# Variants of a minibinder against a ribonuclease P protein component

The target is the ribonuclease P protein component from Verrucomicrobiota.

Target sequence: MSKSTSPDTPRPNNGRLRFPKSARLRNSGDFTRVRDQGKASQTRLLRVGILRSDDVFNARIGIITSRRVGGAVIRSKVRRRLREIVRLCRETMSPGASVVIVAKSAAATATFEELKSEWLLLARRLSILPSAE

Starting binder sequence: SEEDDNALFLLSDALEQAESGDAGEVEAGRRLFEELQRGYTPRSEEARRQLEELSREIREALAAHQ

Modelled complex:
Amino acid sequence: MSKSTSPDTPRPNNGRLRFPKSARLRNSGDFTRVRDQGKASQTRLLRVGILRSDDVFNARIGIITSRRVGGAVIRSKVRRRLREIVRLCRETMSPGASVVIVAKSAAATATFEELKSEWLLLARRLSILPSAE
Amino acid sequence: SEEDDNALFLLSDALEQAESGDAGEVEAGRRLFEELQRGYTPRSEEARRQLEELSREIREALAAHQ
């Protein structure tokens, strides 16, 4: 039970804000936007989708772990690892996209480095991060 | 394929909505799943397997709310 009664006006500076909690695409309007204006890609461990936006204040990052990943403890661990991975690259991420990361069942037994490698691959493929060249 | 990746991503979102425990989100997930069932045909055997797995999970989650 949370309200939108605690909005802070954080100091605008790339990479200095705390990583916000996950935000999910929640309705059929989001489906249309992803189909028409967004992109998704996947690897063995992750699916990632984006919706481009010009509004950097509303850009969000969400993490989904289904029951196929495991029980609550395993899902919480996977979410925590993915949040840390994204936080480590936040200052170089494109600010104009809402990003949703879906952990697939194989993520339950993946190492931190495997999750990081697949996130980076997908993030570069989707232009969330710049290509390293 | 790009169409497979987009559709499977949206099916993952529909599953999360169906598992949310919130009646409005569950209804939104049901509608998204029904739209994808009508409009998406997998382009590879791997996408077909993923579609079947996600569809089964979505149906189970929706049934648990009835």

All structures and effects described here are predictions from a structural model, and none has been verified by measurement.

(1) If glutamine in place of the binder's Glu19 is tested, it should come out behind the starting design, which remains the running best. Glu19, on helix 1, rests against target Arg67, whereas the variant cannot be placed reliably on the target. The negative charge probably matters beside this arginine.

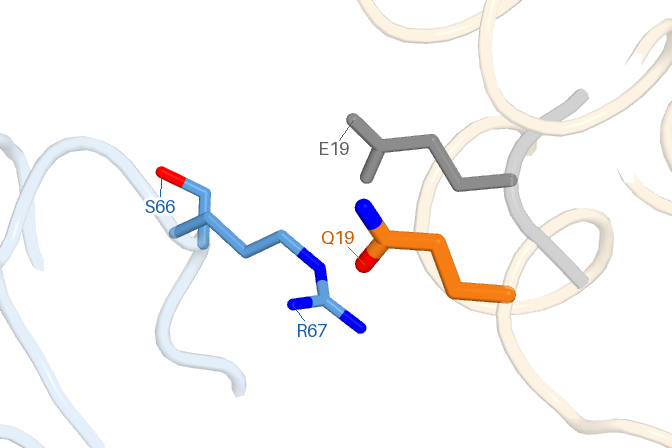
Glutamine in place of Glu19 near target Ser66 and Arg67, with the old side chain gray, the new one orange and target residues blue. In every panel, a dashed line is a polar contact in that particular model; some don't hold up in repeat predictions, and the text doesn't count them.

(2) One would expect the variant with aspartate in place of Glu16 to bind more weakly than the running best. Glu16, on helix 1, forms a salt bridge with target Arg24 and lies against target Ile64. The variant's binding position is uncertain, but the shorter side chain may hold its charge too close to nonpolar surface.

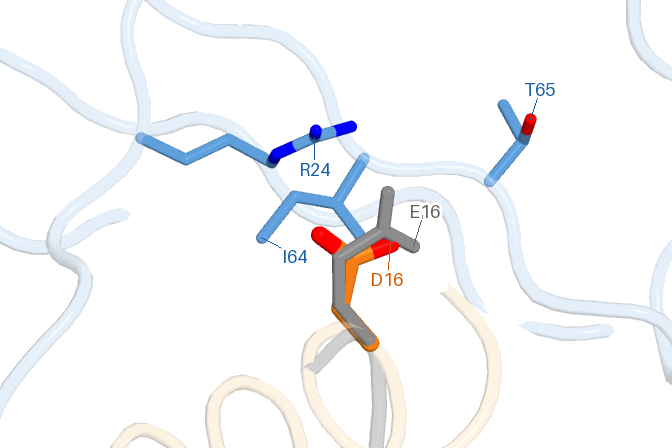
Aspartate in place of Glu16, overlaid on the earlier design's pose, with target Arg24, Ile64 and Thr65.

(3) Within the binder, isoleucine in place of Asp13 greatly increases predicted affinity. The helix 1 aspartate only grazes target Leu25 and Ile64, while isoleucine packs against target Phe19. A hydrocarbon side chain likely suits this hydrophobic patch better than a carboxylate, which is costly to remove from water. The change is carried forward.

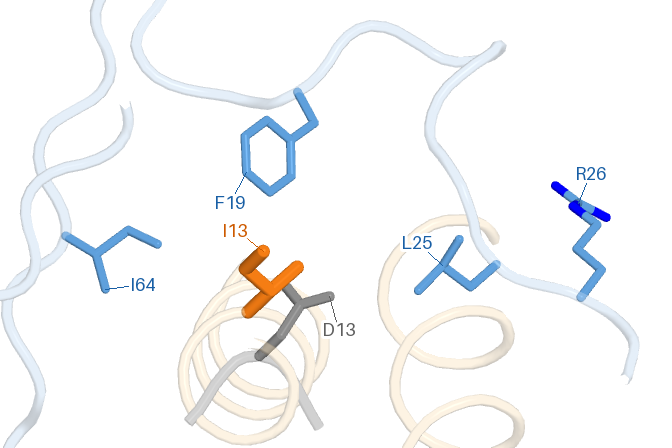
Isoleucine in place of Asp13, with target Phe19, Leu25, Arg26 and Ile64.

(4) Alanine in place of Gln17 should come out about level with the running best. On helix 1, a marginal contact with target Arg24 gives way to an equally marginal one with target Leu25, so little seems to be at stake. Gln17 is retained.

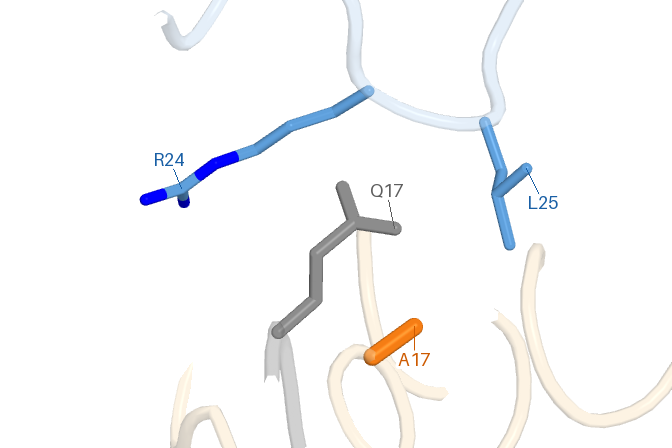
Alanine in place of Gln17, with target Arg24 and Leu25.

(5) With tyrosine in place of Leu8, one would expect much weaker binding than with the running best. Leu8, on helix 1, leans on target Arg47, and the variant finds no dependable binding position. The larger, rigid ring may not fit beside the arginine. Leu8 stays.

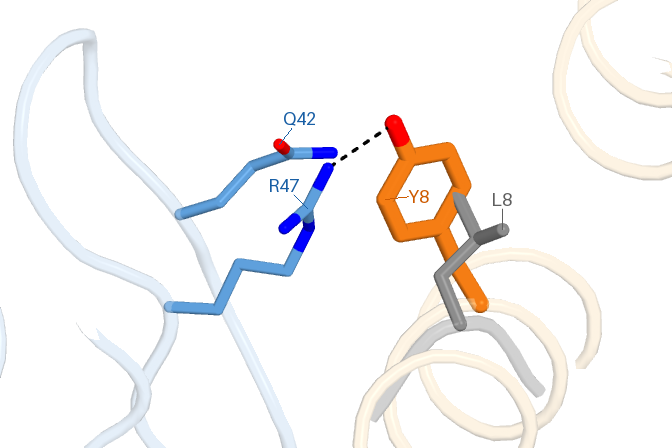
Tyrosine in place of Leu8, with target Gln42 and Arg47.

(6) Asparagine in place of Glu57 increases the binder's predicted affinity, and the change is kept. This helix 3 position trades a salt bridge with target Arg68 for simple packing against it. The binder's Glu19 and Glu53 also lose their salt bridges, to target Arg67 and Arg68 respectively, so the contacts do not explain the gain.

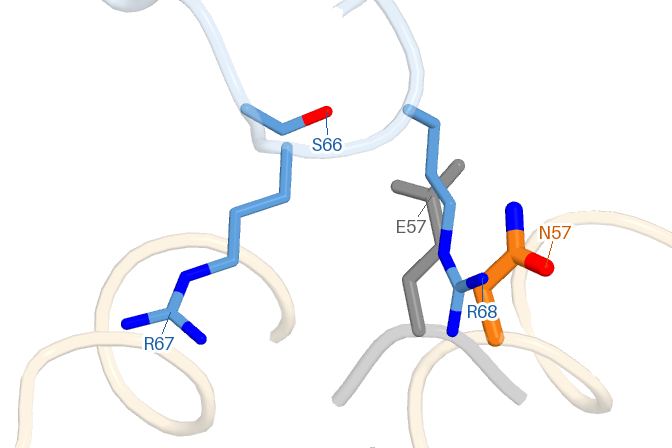
Asparagine in place of Glu57, with target Ser66, Arg67 and Arg68.

(7) If aspartate in place of Asn6 is tested, it should fall behind the running best. Both helix 1 residues hydrogen-bond to the backbone of target Ala40, but the binder shifts, and among other rearrangements its Leu10 leaves target Arg35. A negative charge may sit poorly near the target's backbone carbonyls. Asn6 is retained.

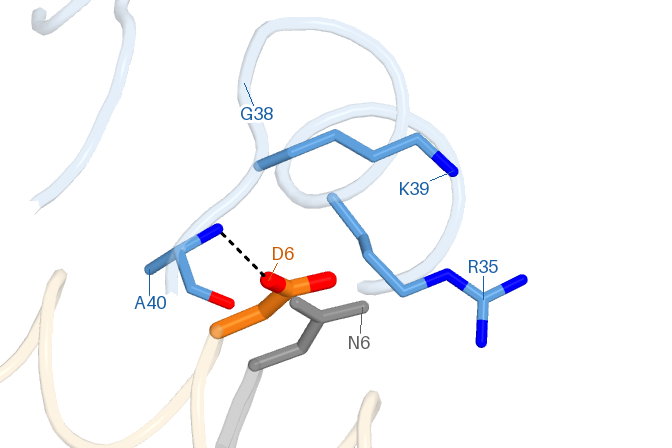
Aspartate in place of Asn6, with target Arg35, Gly38, Lys39 and Ala40.

(8) One would expect the variant with alanine in place of Glu16 to bind more tightly than the running best. By this step Glu16 has no salt bridge and simply lies against target Phe19 and Ile64. Alanine keeps both contacts, plausibly without the cost of burying a charge. The binder's Phe9 also gains target Val34, and its Leu10 gains target Leu25 and Phe31. The change is carried forward.

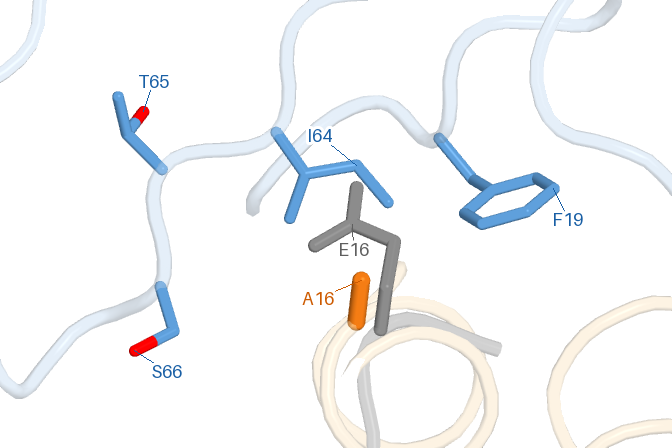
Alanine in place of Glu16, with target Phe19, Ile64, Thr65 and Ser66.

(9) Glutamine in place of Ser12 sharply decreases computed affinity and is not kept. Ser12, on helix 1, hydrogen-bonds to target Arg47 and touches target Val102. Glutamine touches both but loses the hydrogen bond, and the binder's Leu8 parts from that arginine. The site appears to have room only for a short side chain.

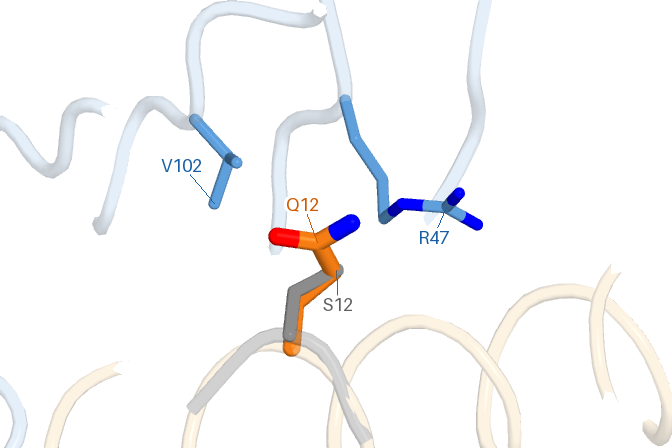
Glutamine in place of Ser12, with target Arg47 and Val102.

(10) Arginine in place of Gln50 should come out far behind the running best. From helix 3, Gln50 hydrogen-bonds to target Gln42 and Arg47, whereas the new arginine makes no lasting contact, perhaps because target Arg47 repels it. The binder's Phe9, Leu10 and Ile13 each lose a hydrophobic contact as well. Gln50 stays.

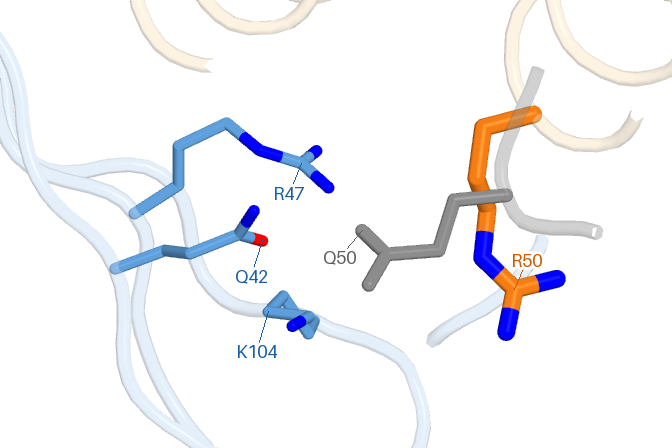
Arginine in place of Gln50, with target Gln42, Arg47 and Lys104.

(11) With lysine in place of Ala23, the binder would be expected to bind about as tightly as the running best. Neither residue at this helix 2 position engages the target consistently. A backbone hydrogen bond appears between binder Gly21 and target Leu17 without evident benefit, and Ala23 is retained.

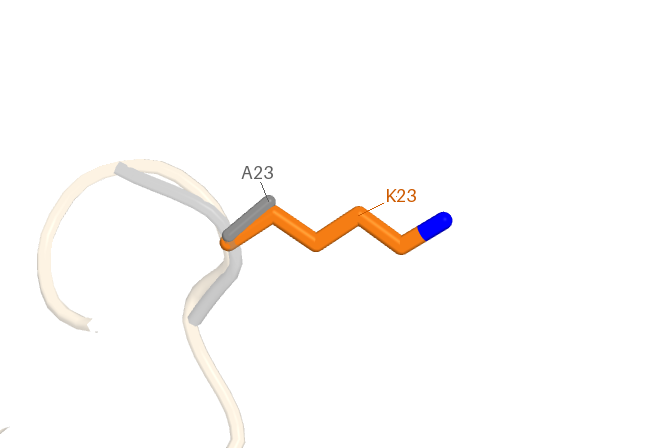
Lysine in place of Ala23, with no target residue near enough to draw.

(12) Glutamine in place of Glu19, now made in the current running best, greatly decreases predicted affinity. Here Glu19 contacts target Leu17, Ser66 and Arg67 and hydrogen-bonds to that arginine's backbone. Glutamine keeps only the arginine interactions, and the binder's Asn6 loses several contacts. Because the two side chains are similar in size, charge is the likely cause, as in step 1. Glu19 stays.

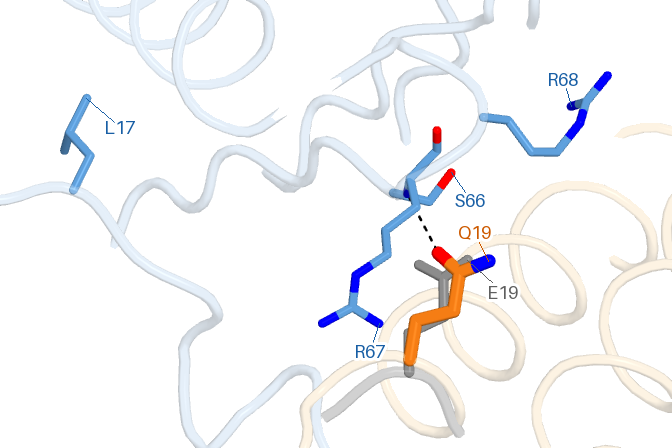
Glutamine in place of Glu19, with target Leu17, Ser66, Arg67 and Arg68.

(13) If aspartate in place of Leu54 is tested, it should finish roughly level with the running best. Leu54, on helix 3, only brushes target Arg47, while aspartate forms salt bridges with target Arg47 and Arg68. The cost of stripping water from these charges may cancel their attraction. The change is not kept.

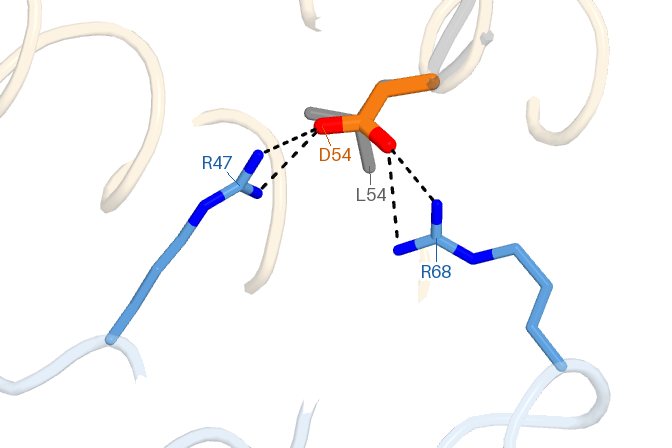
Aspartate in place of Leu54, with target Arg47 and Arg68.

(14) One would expect glutamine in place of Glu25 to leave binding about as tight as in the running best. This helix 2 position still meets target Phe19, but its salt bridge with target Arg24 becomes a plain contact, which suggests that the ion pair contributes little. Glu25 is retained.

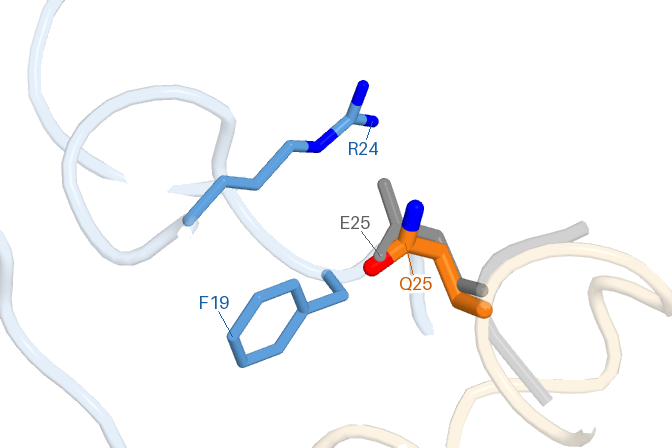
Glutamine in place of Glu25, with target Phe19 and Arg24.

(15) Within the binder, leucine in place of Ala16 markedly decreases modelled affinity. Leucine touches target Phe19 and Ile64, as alanine does, but the binder's Asn6 and Phe9 lose interactions with target Val34, and its Leu10 leaves target Leu25. The added bulk may lever helix 1 out of position. Ala16 stays.

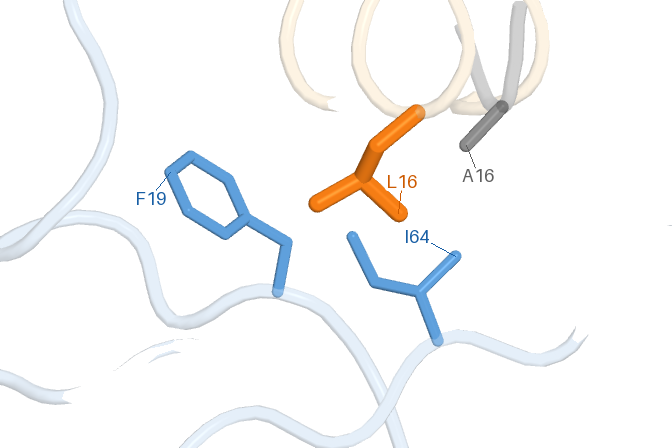
Leucine in place of Ala16, with target Phe19 and Ile64.

(16) Aspartate in place of Glu25 should come out about even with the running best. The shorter acid preserves both the contact with target Phe19 and the salt bridge with target Arg24. New polar contacts elsewhere, including a salt bridge from binder Asp22 to the same arginine, bring no clear advantage. The change is set aside.

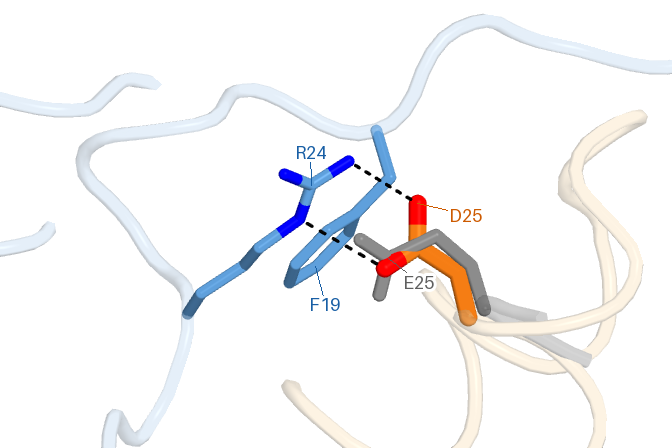
Aspartate in place of Glu25, with target Phe19 and Arg24.

(17) The variant with methionine in place of Phe9 is expected to bind more weakly than the running best. From helix 1, the ring spans target Val34 and the target's strand residues Ala40, Val48, Gly49, Leu51, Val100 and Val102. Methionine reaches only target Arg47, Val48, Val100 and Val102, so a slim, flexible chain apparently covers this broad surface less well. Phe9 is retained.

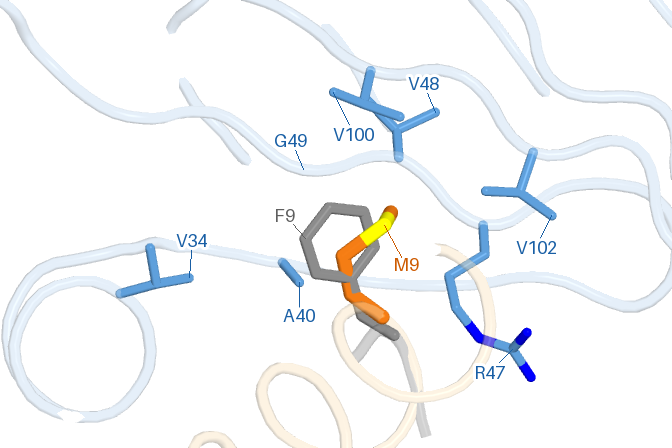
Methionine in place of Phe9, with target Val34, Ala40, Arg47, Val48, Gly49, Val100 and Val102.

(18) Methionine in place of Asn6 does not appreciably alter predicted affinity. Asn6 hydrogen-bonds to the backbone of target Val34, Arg35 and Ala40, whereas methionine lies against those residues and target Gly38 and Lys39. The wider packing may compensate for the lost hydrogen bonds. Asn6 stays.

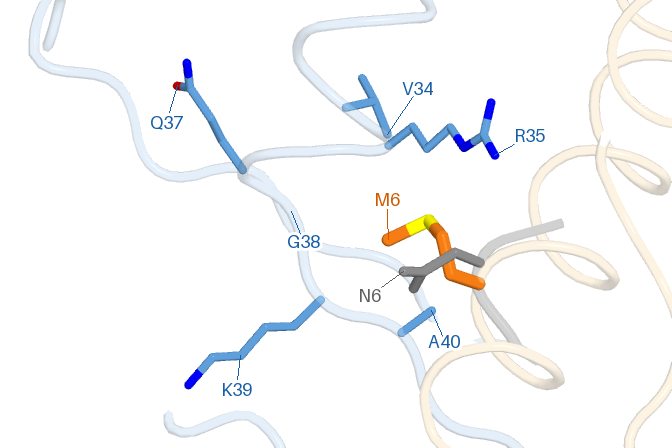
Methionine in place of Asn6, with target Val34, Arg35, Gln37, Gly38, Lys39 and Ala40.

The best design overall is that of step 8, with isoleucine in place of Asp13, alanine in place of Glu16 and asparagine in place of Glu57. It is predicted to bind far better than the starting design, and its interface is modelled with confidence.

Final binder sequence: SEEDDNALFLLSIALAQAESGDAGEVEAGRRLFEELQRGYTPRSEEARRQLEELSRNIREALAAHQ

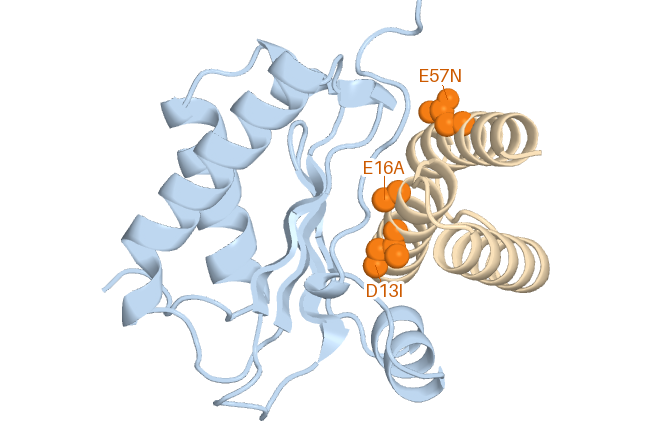
The final complex, with the target pale blue, the binder pale orange and the side chains that differ from the start as orange spheres.

The predictions favor a binder whose helix 1 presents a closely fitted nonpolar face. This means an aromatic ring at position 9 over the target's strands, leucine at 8 beside target Arg47, isoleucine at 13 against target Phe19, and a small alanine at 16 against target Phe19 and Ile64. Around that face they favor the binder's Ser12 and Gln50 as hydrogen-bond partners for target Arg47, glutamate at 19 beside target Arg67, asparagine over glutamate at 57, and an uncharged asparagine or methionine at 6. They disfavor acids at binder positions 6, 13 and 16, added bulk at 8, 12 and 16, loss of the charge at 19, and arginine at 50. Binder positions 17, 23, 25 and 54 tolerate the changes tried, and extra salt bridges alone bring no predicted gain in affinity.